User: What surface does this nanobody cover on its target, a succinylglutamate desuccinylase/aspartoacylase catalytic domain-containing protein from the Parcubacteria group?

Target: MMLILFYNICKYYMLPHIQTAPNPRILLVSGIHGDECEVIDFVKEAVQHYSVELQPLLYIPELSPSAVRQKTRLNSEGKDMNRCFFSDTDVFEVLEAQKVLLPHHFQLAVSFHEDPSQDQFYLYDTGVSHEIPSVQHFLNYLCEIGVSLWSGIDDDNDPFLGYEVVNGRASVPPGRLSRERNKGIFEIWLINTLIAEHVLTLEIPGKAPLKIKRAIVDAFFRLVISNA

Starting nanobody: QVQLQESGGGLVQAGGSLRLSCAASGSISSILRMGWYRQAPGKLRELVAAIYNDGSLLYADSVKGRFTISRDNAKNTVYLQMNSLKAEDTAVYYCNAVAPEGGDYGPYWGQGTQVTVSS

This is the structural model for those sequences.
């Protein structure tokens, strides 16, 4: 029974995604943690709203479908997927994400998260080269509409532990070794495997009102993704 | 640790051909993909082509139909056959490999080989 169920799941499982062209240039991902549900919905709304304006893309609304179904940080195997992107992983949903993503190369990847401890916005900006000036325009716009930008060092629970965020932005050098190794972080895996040349990791403030979370996502699509 | 040795660059007339080679050595049994990137002066590095362990191929749109990536497993060598070369193909070409390193992944890079296409 268990072997048959496991075999059938592996044989027929396809990580849900949308791909608009054979060689997509942009990756959009949400839902690595299932307790970030509001951002998942707002990203989906933005993808649909801007669909004719977007460059060729691949969109994964729920990187961990089981965590999203459960509405939990951990997936159905009890794993934090954002700590499991190792070269020797056996986590089923990580293996399925790798199958979808390894054949591709993106100029830009965007990972959408909520930070439940925050009422201020921040992002991590990781790339081989730093050529996205529209990110600064986006951050300025957030200030104009009353969204506060975080500054600080986010230890322990930060996927980019030890990098300083200044006015909502941390520039993280592309690391393959000294600071980022052995953490299993999805966004670092994208850089280290050369699936993405540049990764933006958004931390939408979990304590913000729904209207503000939606406005942040919409502005990011309008000001950054549409101009990528 | 993976080491990469590139060869085959040079000067060629537009419309001509070159073949680049990249020999891999060291901890090669777990390489996930090998590929070629290029960088022209003042421009960002860009992917040209990649070949995965399962034989899957990836090409930049700008080189499809003109360039072919292939692998010789016995020599642990990846080749880039470049046909119908254009002036815009002028760049330093870097071999790369993606392989495990300490439970994570590390991209490994060659030193680069110059390709110059004269019009």
């Amino acid at each position: 029974m268990m072997l048959i169920l496991f075999y059938n799941i592996c044989k027929y499982y396809m990580l849900p995604h949308i791909q608009t062209a054979p060689n997509p240039r942009i990756l959009l991902v949400s839902g690595i943690h299932g307790d970030e549900c509001e951002v998942i919905d707002f990203v989906k709304e933005a993808v649909q709203h801007y669909s004719v304006e977007l460059q060729p893309l691949l969109y994964i609304p729920e990187l961990s479908p089981s965590a999203v179904r459960q509405k939990t940080r951990l997936n159905s195997e009890g794993k934090d997927m954002n700590r499991c992107f190792f070269s020797d992983t056996d986590v089923f949903e990580v293996l399925e994400a790798q199958k979808v993503l390894l054949p591709h190369h993106f100029q830009l990847a965007v990972s959408f998260h909520e930070d439940p401890s925050q009422d201020q916005f921040y992002l991590y900006d990781t790339g081989v080269s730093h050529e996205i000036p529209s990110v600064q325009h986006f951050l300025n716009y957030l200030c104009e509409i009353g969204v506060s930008l975080w500054s600080g060092i986010d230890d322990d629970n930060d996927p980019f532990l030890g990098y300083e965020v200044v006015n909502g932005r941390a520039s993280v050098p592309p690391g393959r070794l000294s600071r980022e190794r052995n953490k299993g972080i999805f966004e670092i895996w994208l850089i280290n495997t050369l699936i993405a040349e540049h990764v933006l990791t958004l931390e939408i403030p979990g304590k913000a009102p729904l209207k503000i979370k939606r406005a942040i996502v919409d502005a990011f699509f309008r000001l950054v993704i549409s101009n990528a | 640790q993976v080491q990469l040795q590139e060869s085959g660059g040079g000067l060629v007339q537009a419309g001509g051909s070159l073949r680049l080679s990249c020999a891999a050595s060291g901890s090669i049994s777990s390489i996930l993909r090998m590929g070629w990137y290029r960088q022209a002066p003042g421009k960002l590095r860009e992917l040209v082509a990649a070949i995965y362990n399962d034989g899957s191929l990836l090409y930049a749109d700008s080189v499809k139909g003109r360039f072919t990536i292939s692998r010789d497993n016995a020599k642990n060598t990846v080749y880039l056959q470049m046909n119908s070369l254009k002036a815009e193909d002028t760049a330093v070409y870097y071999c790369n490999a993606v392989a495990p390193e300490g439970g994570d992944y590390g991209p490994y890079w060659g030193q680069g080989t110059q390709v110059t296409v004269s019009s």

Expert: It covers a patch of loops and helix that includes target S87, P103, H105, W189, N192, T193 and L194, mostly using CDR3 and framework residues. Numbering is sequential along each chain, not an antibody scheme. Every structure here, and every gain, loss or tie in binding, is computed rather than measured.

User: Will the target be bound less tightly after the binder change Y105T?

Expert: Yes, less tightly, by prediction. In the starting design, our baseline, Y105 of CDR3 rests against target S87, W189 and T193. The mutant has no reliable pose, but threonine is probably too short to replace the ring.

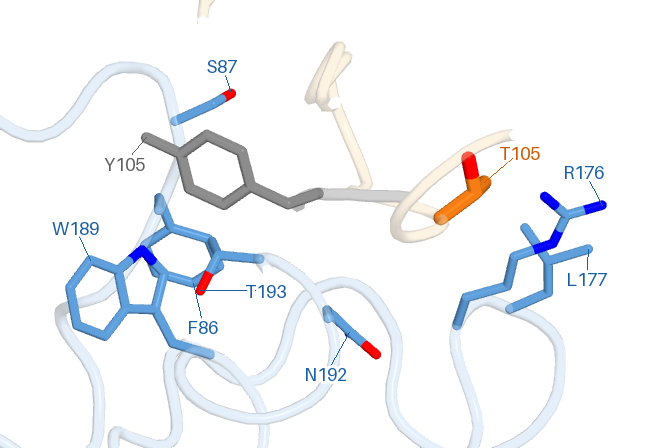
Y105T, overlaid on the earlier pose, with the old side chain gray, the new one orange and target residues, including S87, W189 and T193, blue. In every panel, a dashed line is a polar contact in that particular model; the text counts only contacts that most of the models share.

User: What's P107F likely to do to binding?

Expert: Likely diminish it greatly. P107 in CDR3 lies against target N192 and L194, and the mutant cannot be placed with confidence. Phenylalanine may crowd this spot, or the loop may need proline's rigidity.

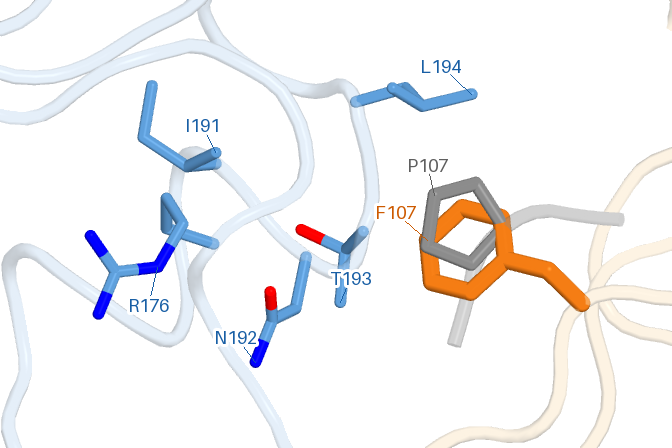
P107F beside target N192, T193 and L194.

User: Does D104L weaken the interaction between the binder and the target?

Expert: No, the predicted interaction tightens greatly. The CDR3 aspartate only grazes target S87, N182 and N192, whereas leucine settles against F86, R179 and N182. A nonpolar side chain plausibly suits the F86 ring better than a charge that prefers water.

Binder G103 also gains a backbone hydrogen bond to target S87, although binder R33 loses its bond to the target L194 backbone and Y105 leaves target W189. This mutant becomes the baseline.

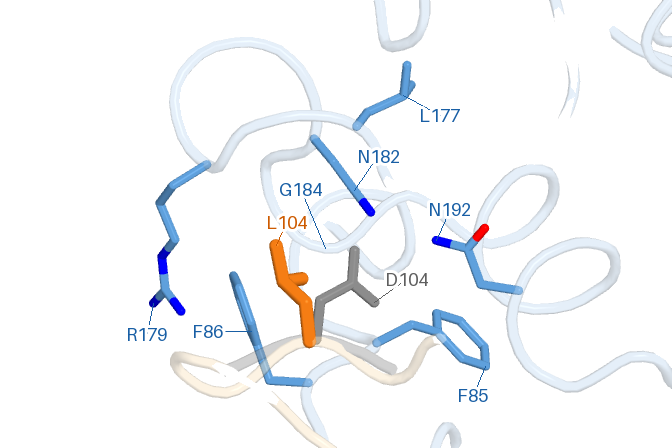
D104L with target F86, R179 and N182.

User: Briefly: P107Y and binding?

Expert: Impairs it severely, in the model. Proline's fit against target N192 and L194 again gives way to an uncertain pose, suggesting that aromatic bulk is a poor substitute for its compact, stiff ring.

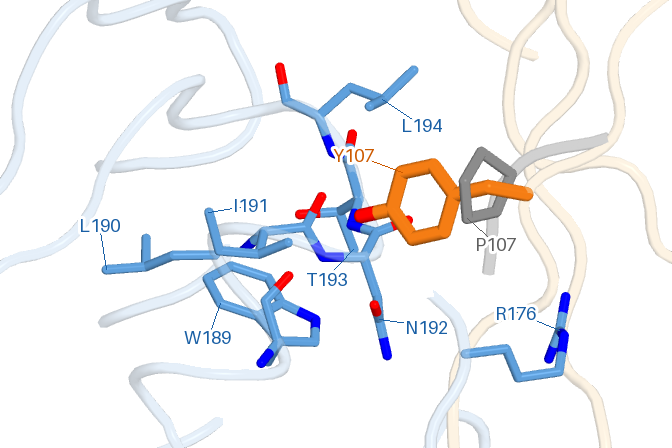
P107Y, overlaid on the earlier pose, near target N192 and L194.

User: Tell me what A99E does to affinity for the target.

Expert: Lowers the predicted affinity sharply. A99 in CDR3 has no consistent target contact and the mutant has no dependable pose, so contacts don't explain this. A longer, charged side chain might disturb the loop's shape.

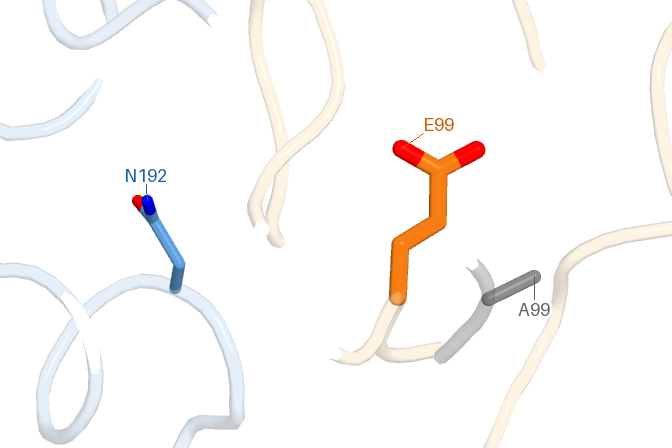
A99E with target N192.

User: I'm tempted to drop G106Y from the panel. Would that mean missing a better binder?

Expert: Yes, keep it; it is predicted to bind better. Glycine at this CDR3 position hardly reaches target N192, while tyrosine lies against both R179 and N192. Binder R33 also comes to rest on target L194. The added contact may account for the gain, and G106Y joins D104L in the baseline.

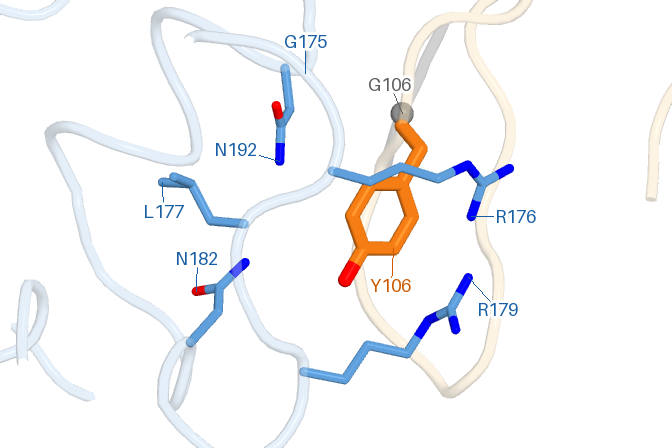
G106Y with target R179 and N192.

User: Will the target be bound less tightly after R33K?

Expert: No, about equally tightly, as modelled. R33 in CDR1 leans on target L194, while lysine hydrogen-bonds to the backbone of target T193. One long, positive side chain seems able to replace the other. The baseline keeps arginine.

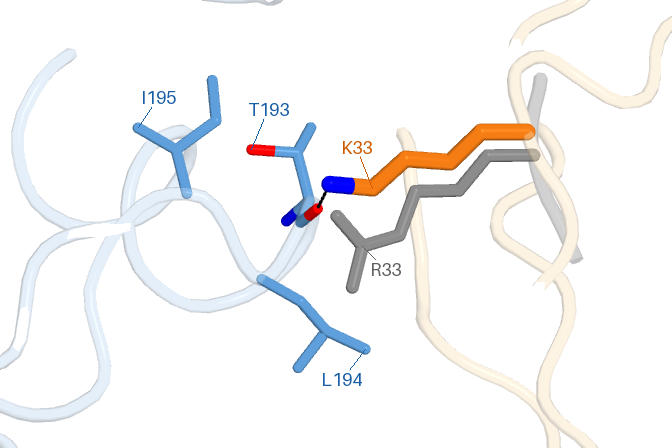
R33K near target T193 and L194.

User: What's Y105V likely to do to binding?

Expert: It is expected to diminish it greatly. Valine still touches target S87 and T193, but the backbone hydrogen bond to N192 disappears. Binder R33 regains its bond to the target L194 backbone and binder Y52 meets target P103, without making up the loss. As with threonine, a short, branched side chain appears unable to do tyrosine's job.

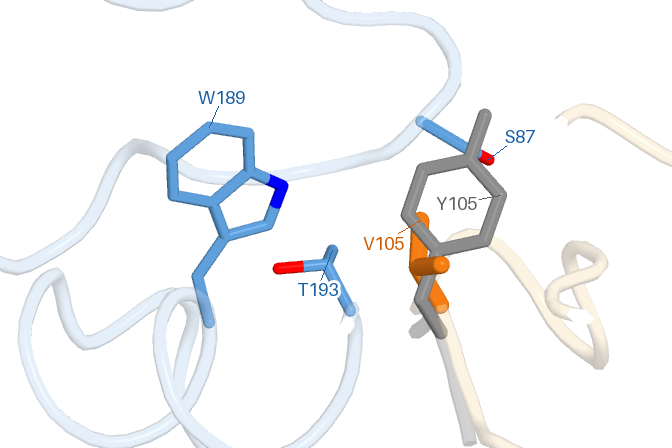
Y105V with target S87, W189 and T193.

User: Does Y106S weaken the interaction?

Expert: No, the computed interaction is essentially unaffected. Serine gives up tyrosine's contact with target R179 and only brushes N192, and binder Y105 loses its backbone bond to N192. The contacts don't explain the tie, which casts doubt on the ring as the source of the earlier gain. Perhaps replacing flexible glycine is what matters. Y106 stays.

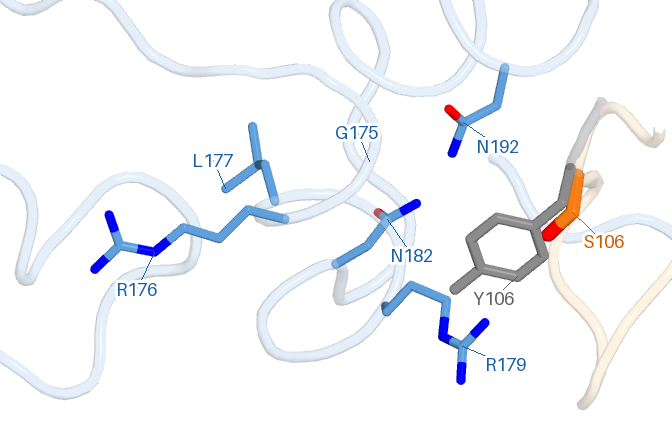
Y106S with target R179 and N192.

User: Briefly: P100Y and binding?

Expert: Impairs it badly, by prediction. P100 in CDR3 sits against target S87, and no trustworthy pose emerges with tyrosine. The change may introduce a clash or loosen a bend that positions the following residues.

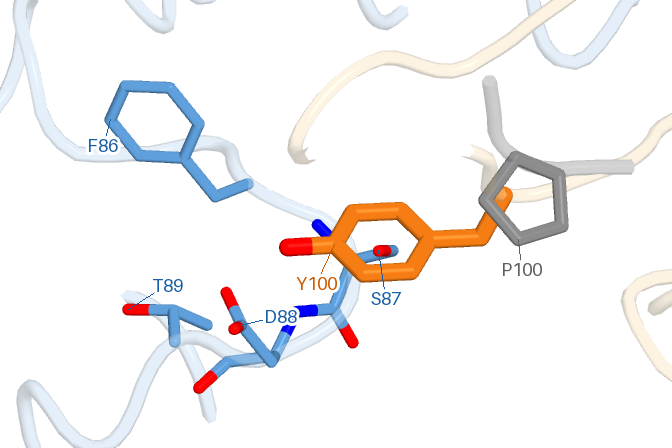
P100Y, overlaid on the earlier pose, near target F86, S87 and D88.

User: Tell me what Y52I does to affinity for the target.

Expert: Raises it, in the model. Y52 in CDR2 contacts target L102 and hydrogen-bonds to its backbone, whereas isoleucine scarcely reaches it. Meanwhile binder L32 gains contact with target T193. Losing a hydrogen bond doesn't explain an improvement, but a smaller side chain may let neighbouring residues seat better. Y52I enters the baseline.

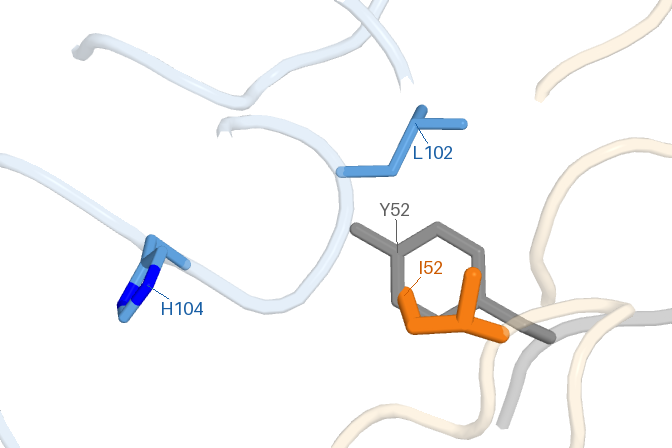
Y52I beside target L102 and H104.

User: I'm tempted to drop L104I. Would I miss a better binder?

Expert: No, it is predicted to bind about the same. Both isomers nestle against target F86 and N182, so nonpolar bulk seems to count for more than where the chain branches. Leucine stays.

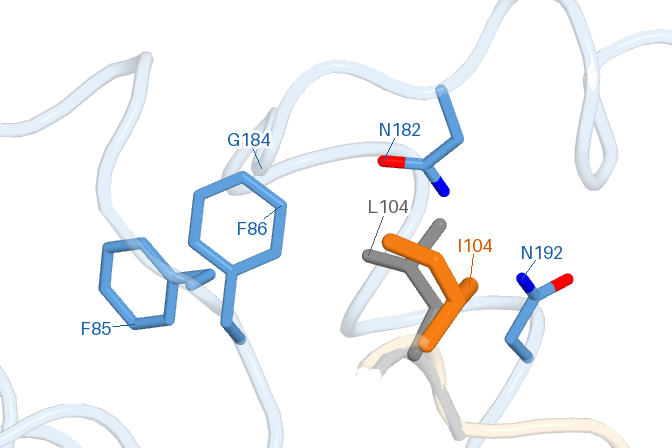
L104I with target F86 and N182.

User: Will the target be bound less tightly after I52V?

Expert: No, the expected grip is about equal. Valine makes fuller contact with target L102 than isoleucine does, and binder L58 meets target H105, but binder Y105 loses its backbone bond to target N192. Either modest aliphatic residue appears to suit the position, and the baseline keeps isoleucine.

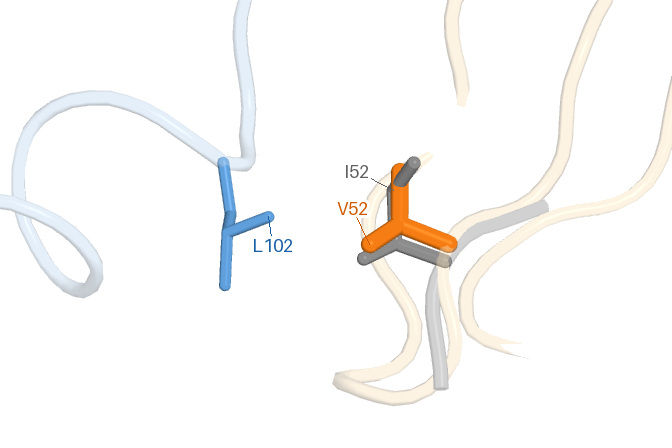
I52V beside target L102.

User: What's G103F likely to do to binding?

Expert: Likely nothing, according to the prediction. Phenylalanine preserves this CDR3 glycine's backbone hydrogen bonds with target S87 and adds contact with F86 and D88. Binder E101 gains a salt bridge to target R176, and binder Y106 reaches G175 and R176, while Y105 loses its backbone bond to target N192. A larger interface need not be a better one, and G103 stays.

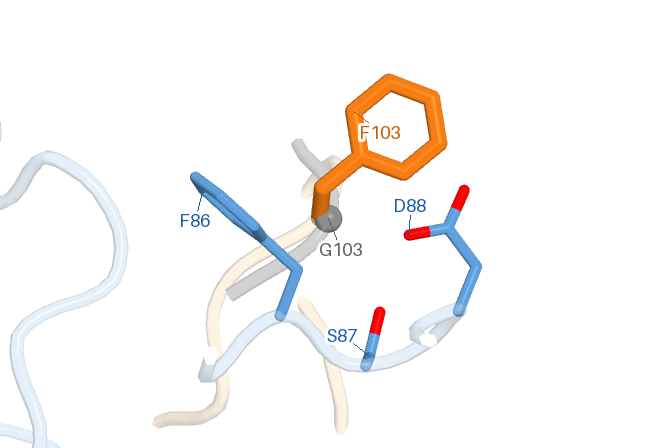
G103F with target F86, S87 and D88.

User: Does R33L weaken the interaction?

Expert: Yes, it greatly weakens the modelled interaction. Leucine touches target L194 just as arginine does, so the contacts offer no explanation. Since lysine is tolerated, positive charge or reach may matter.

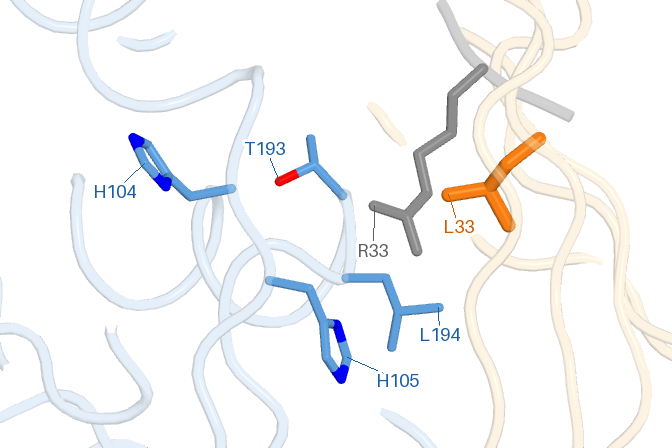
R33L near target H104, H105, T193 and L194.

User: Briefly: R33Q and binding?

Expert: Impairs it heavily, as computed. Glutamine trades arginine's contact with target L194 for a hydrogen bond to the T193 backbone, and binder L32 loses touch with T193. Lysine bonds to that same backbone without a penalty, which again suggests a need for a long, positive side chain.

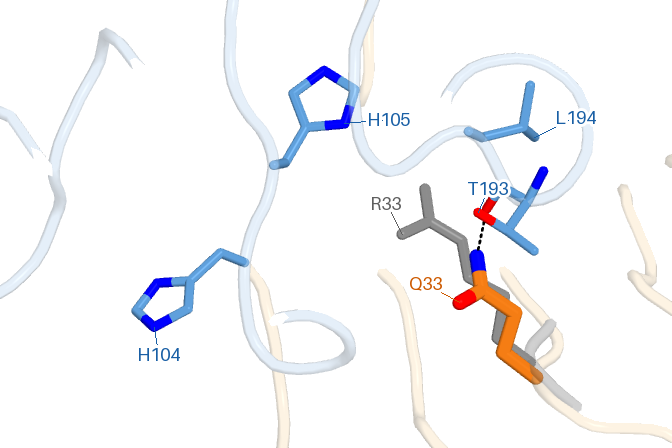
R33Q near target H104, H105, T193 and L194.

User: Which design comes out best overall?

Expert: The one carrying Y52I, D104L and G106Y. It is predicted to bind far better than the start, and its interface is modelled with confidence.

Its sequence: QVQLQESGGGLVQAGGSLRLSCAASGSISSILRMGWYRQAPGKLRELVAAIINDGSLLYADSVKGRFTISRDNAKNTVYLQMNSLKAEDTAVYYCNAVAPEGGLYYPYWGQGTQVTVSS

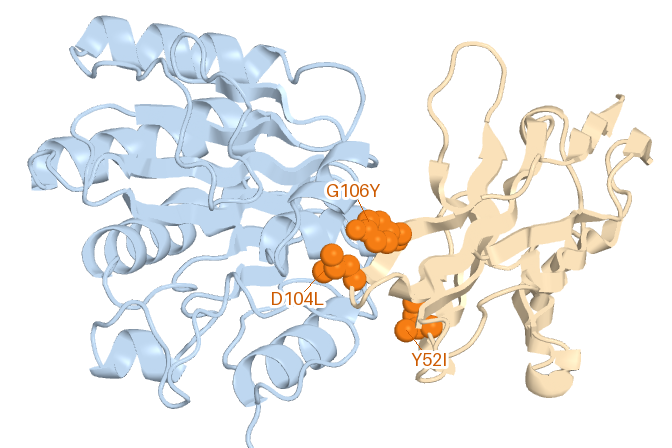
The whole final complex, with the target pale blue, the binder pale orange and the side chains changed by Y52I, D104L and G106Y as orange spheres.

User: What does this target want from a binder?

Expert: The predictions favor a CDR3 that spans from target F86 and S87 to N192, T193 and L194. On the binder, that means leucine or isoleucine at 104 against target F86, tyrosine at 105 against S87 and T193, and prolines at 100 and 107. Position 103 bonds to target S87 through its backbone with either glycine or phenylalanine. At 106, tyrosine is favored over glycine, though serine does about as well as tyrosine.

Around this core, binder R33, Y37, V98 and W109 gather on target L194, and binder E101 forms a salt bridge with target R179, although of these only R33 is varied. The models favor arginine or lysine at 33, and isoleucine or valine at 52. They argue against leucine or glutamine at 33, glutamate at 99, aspartate at 104, short branched residues at 105, and aromatic rings in place of either proline.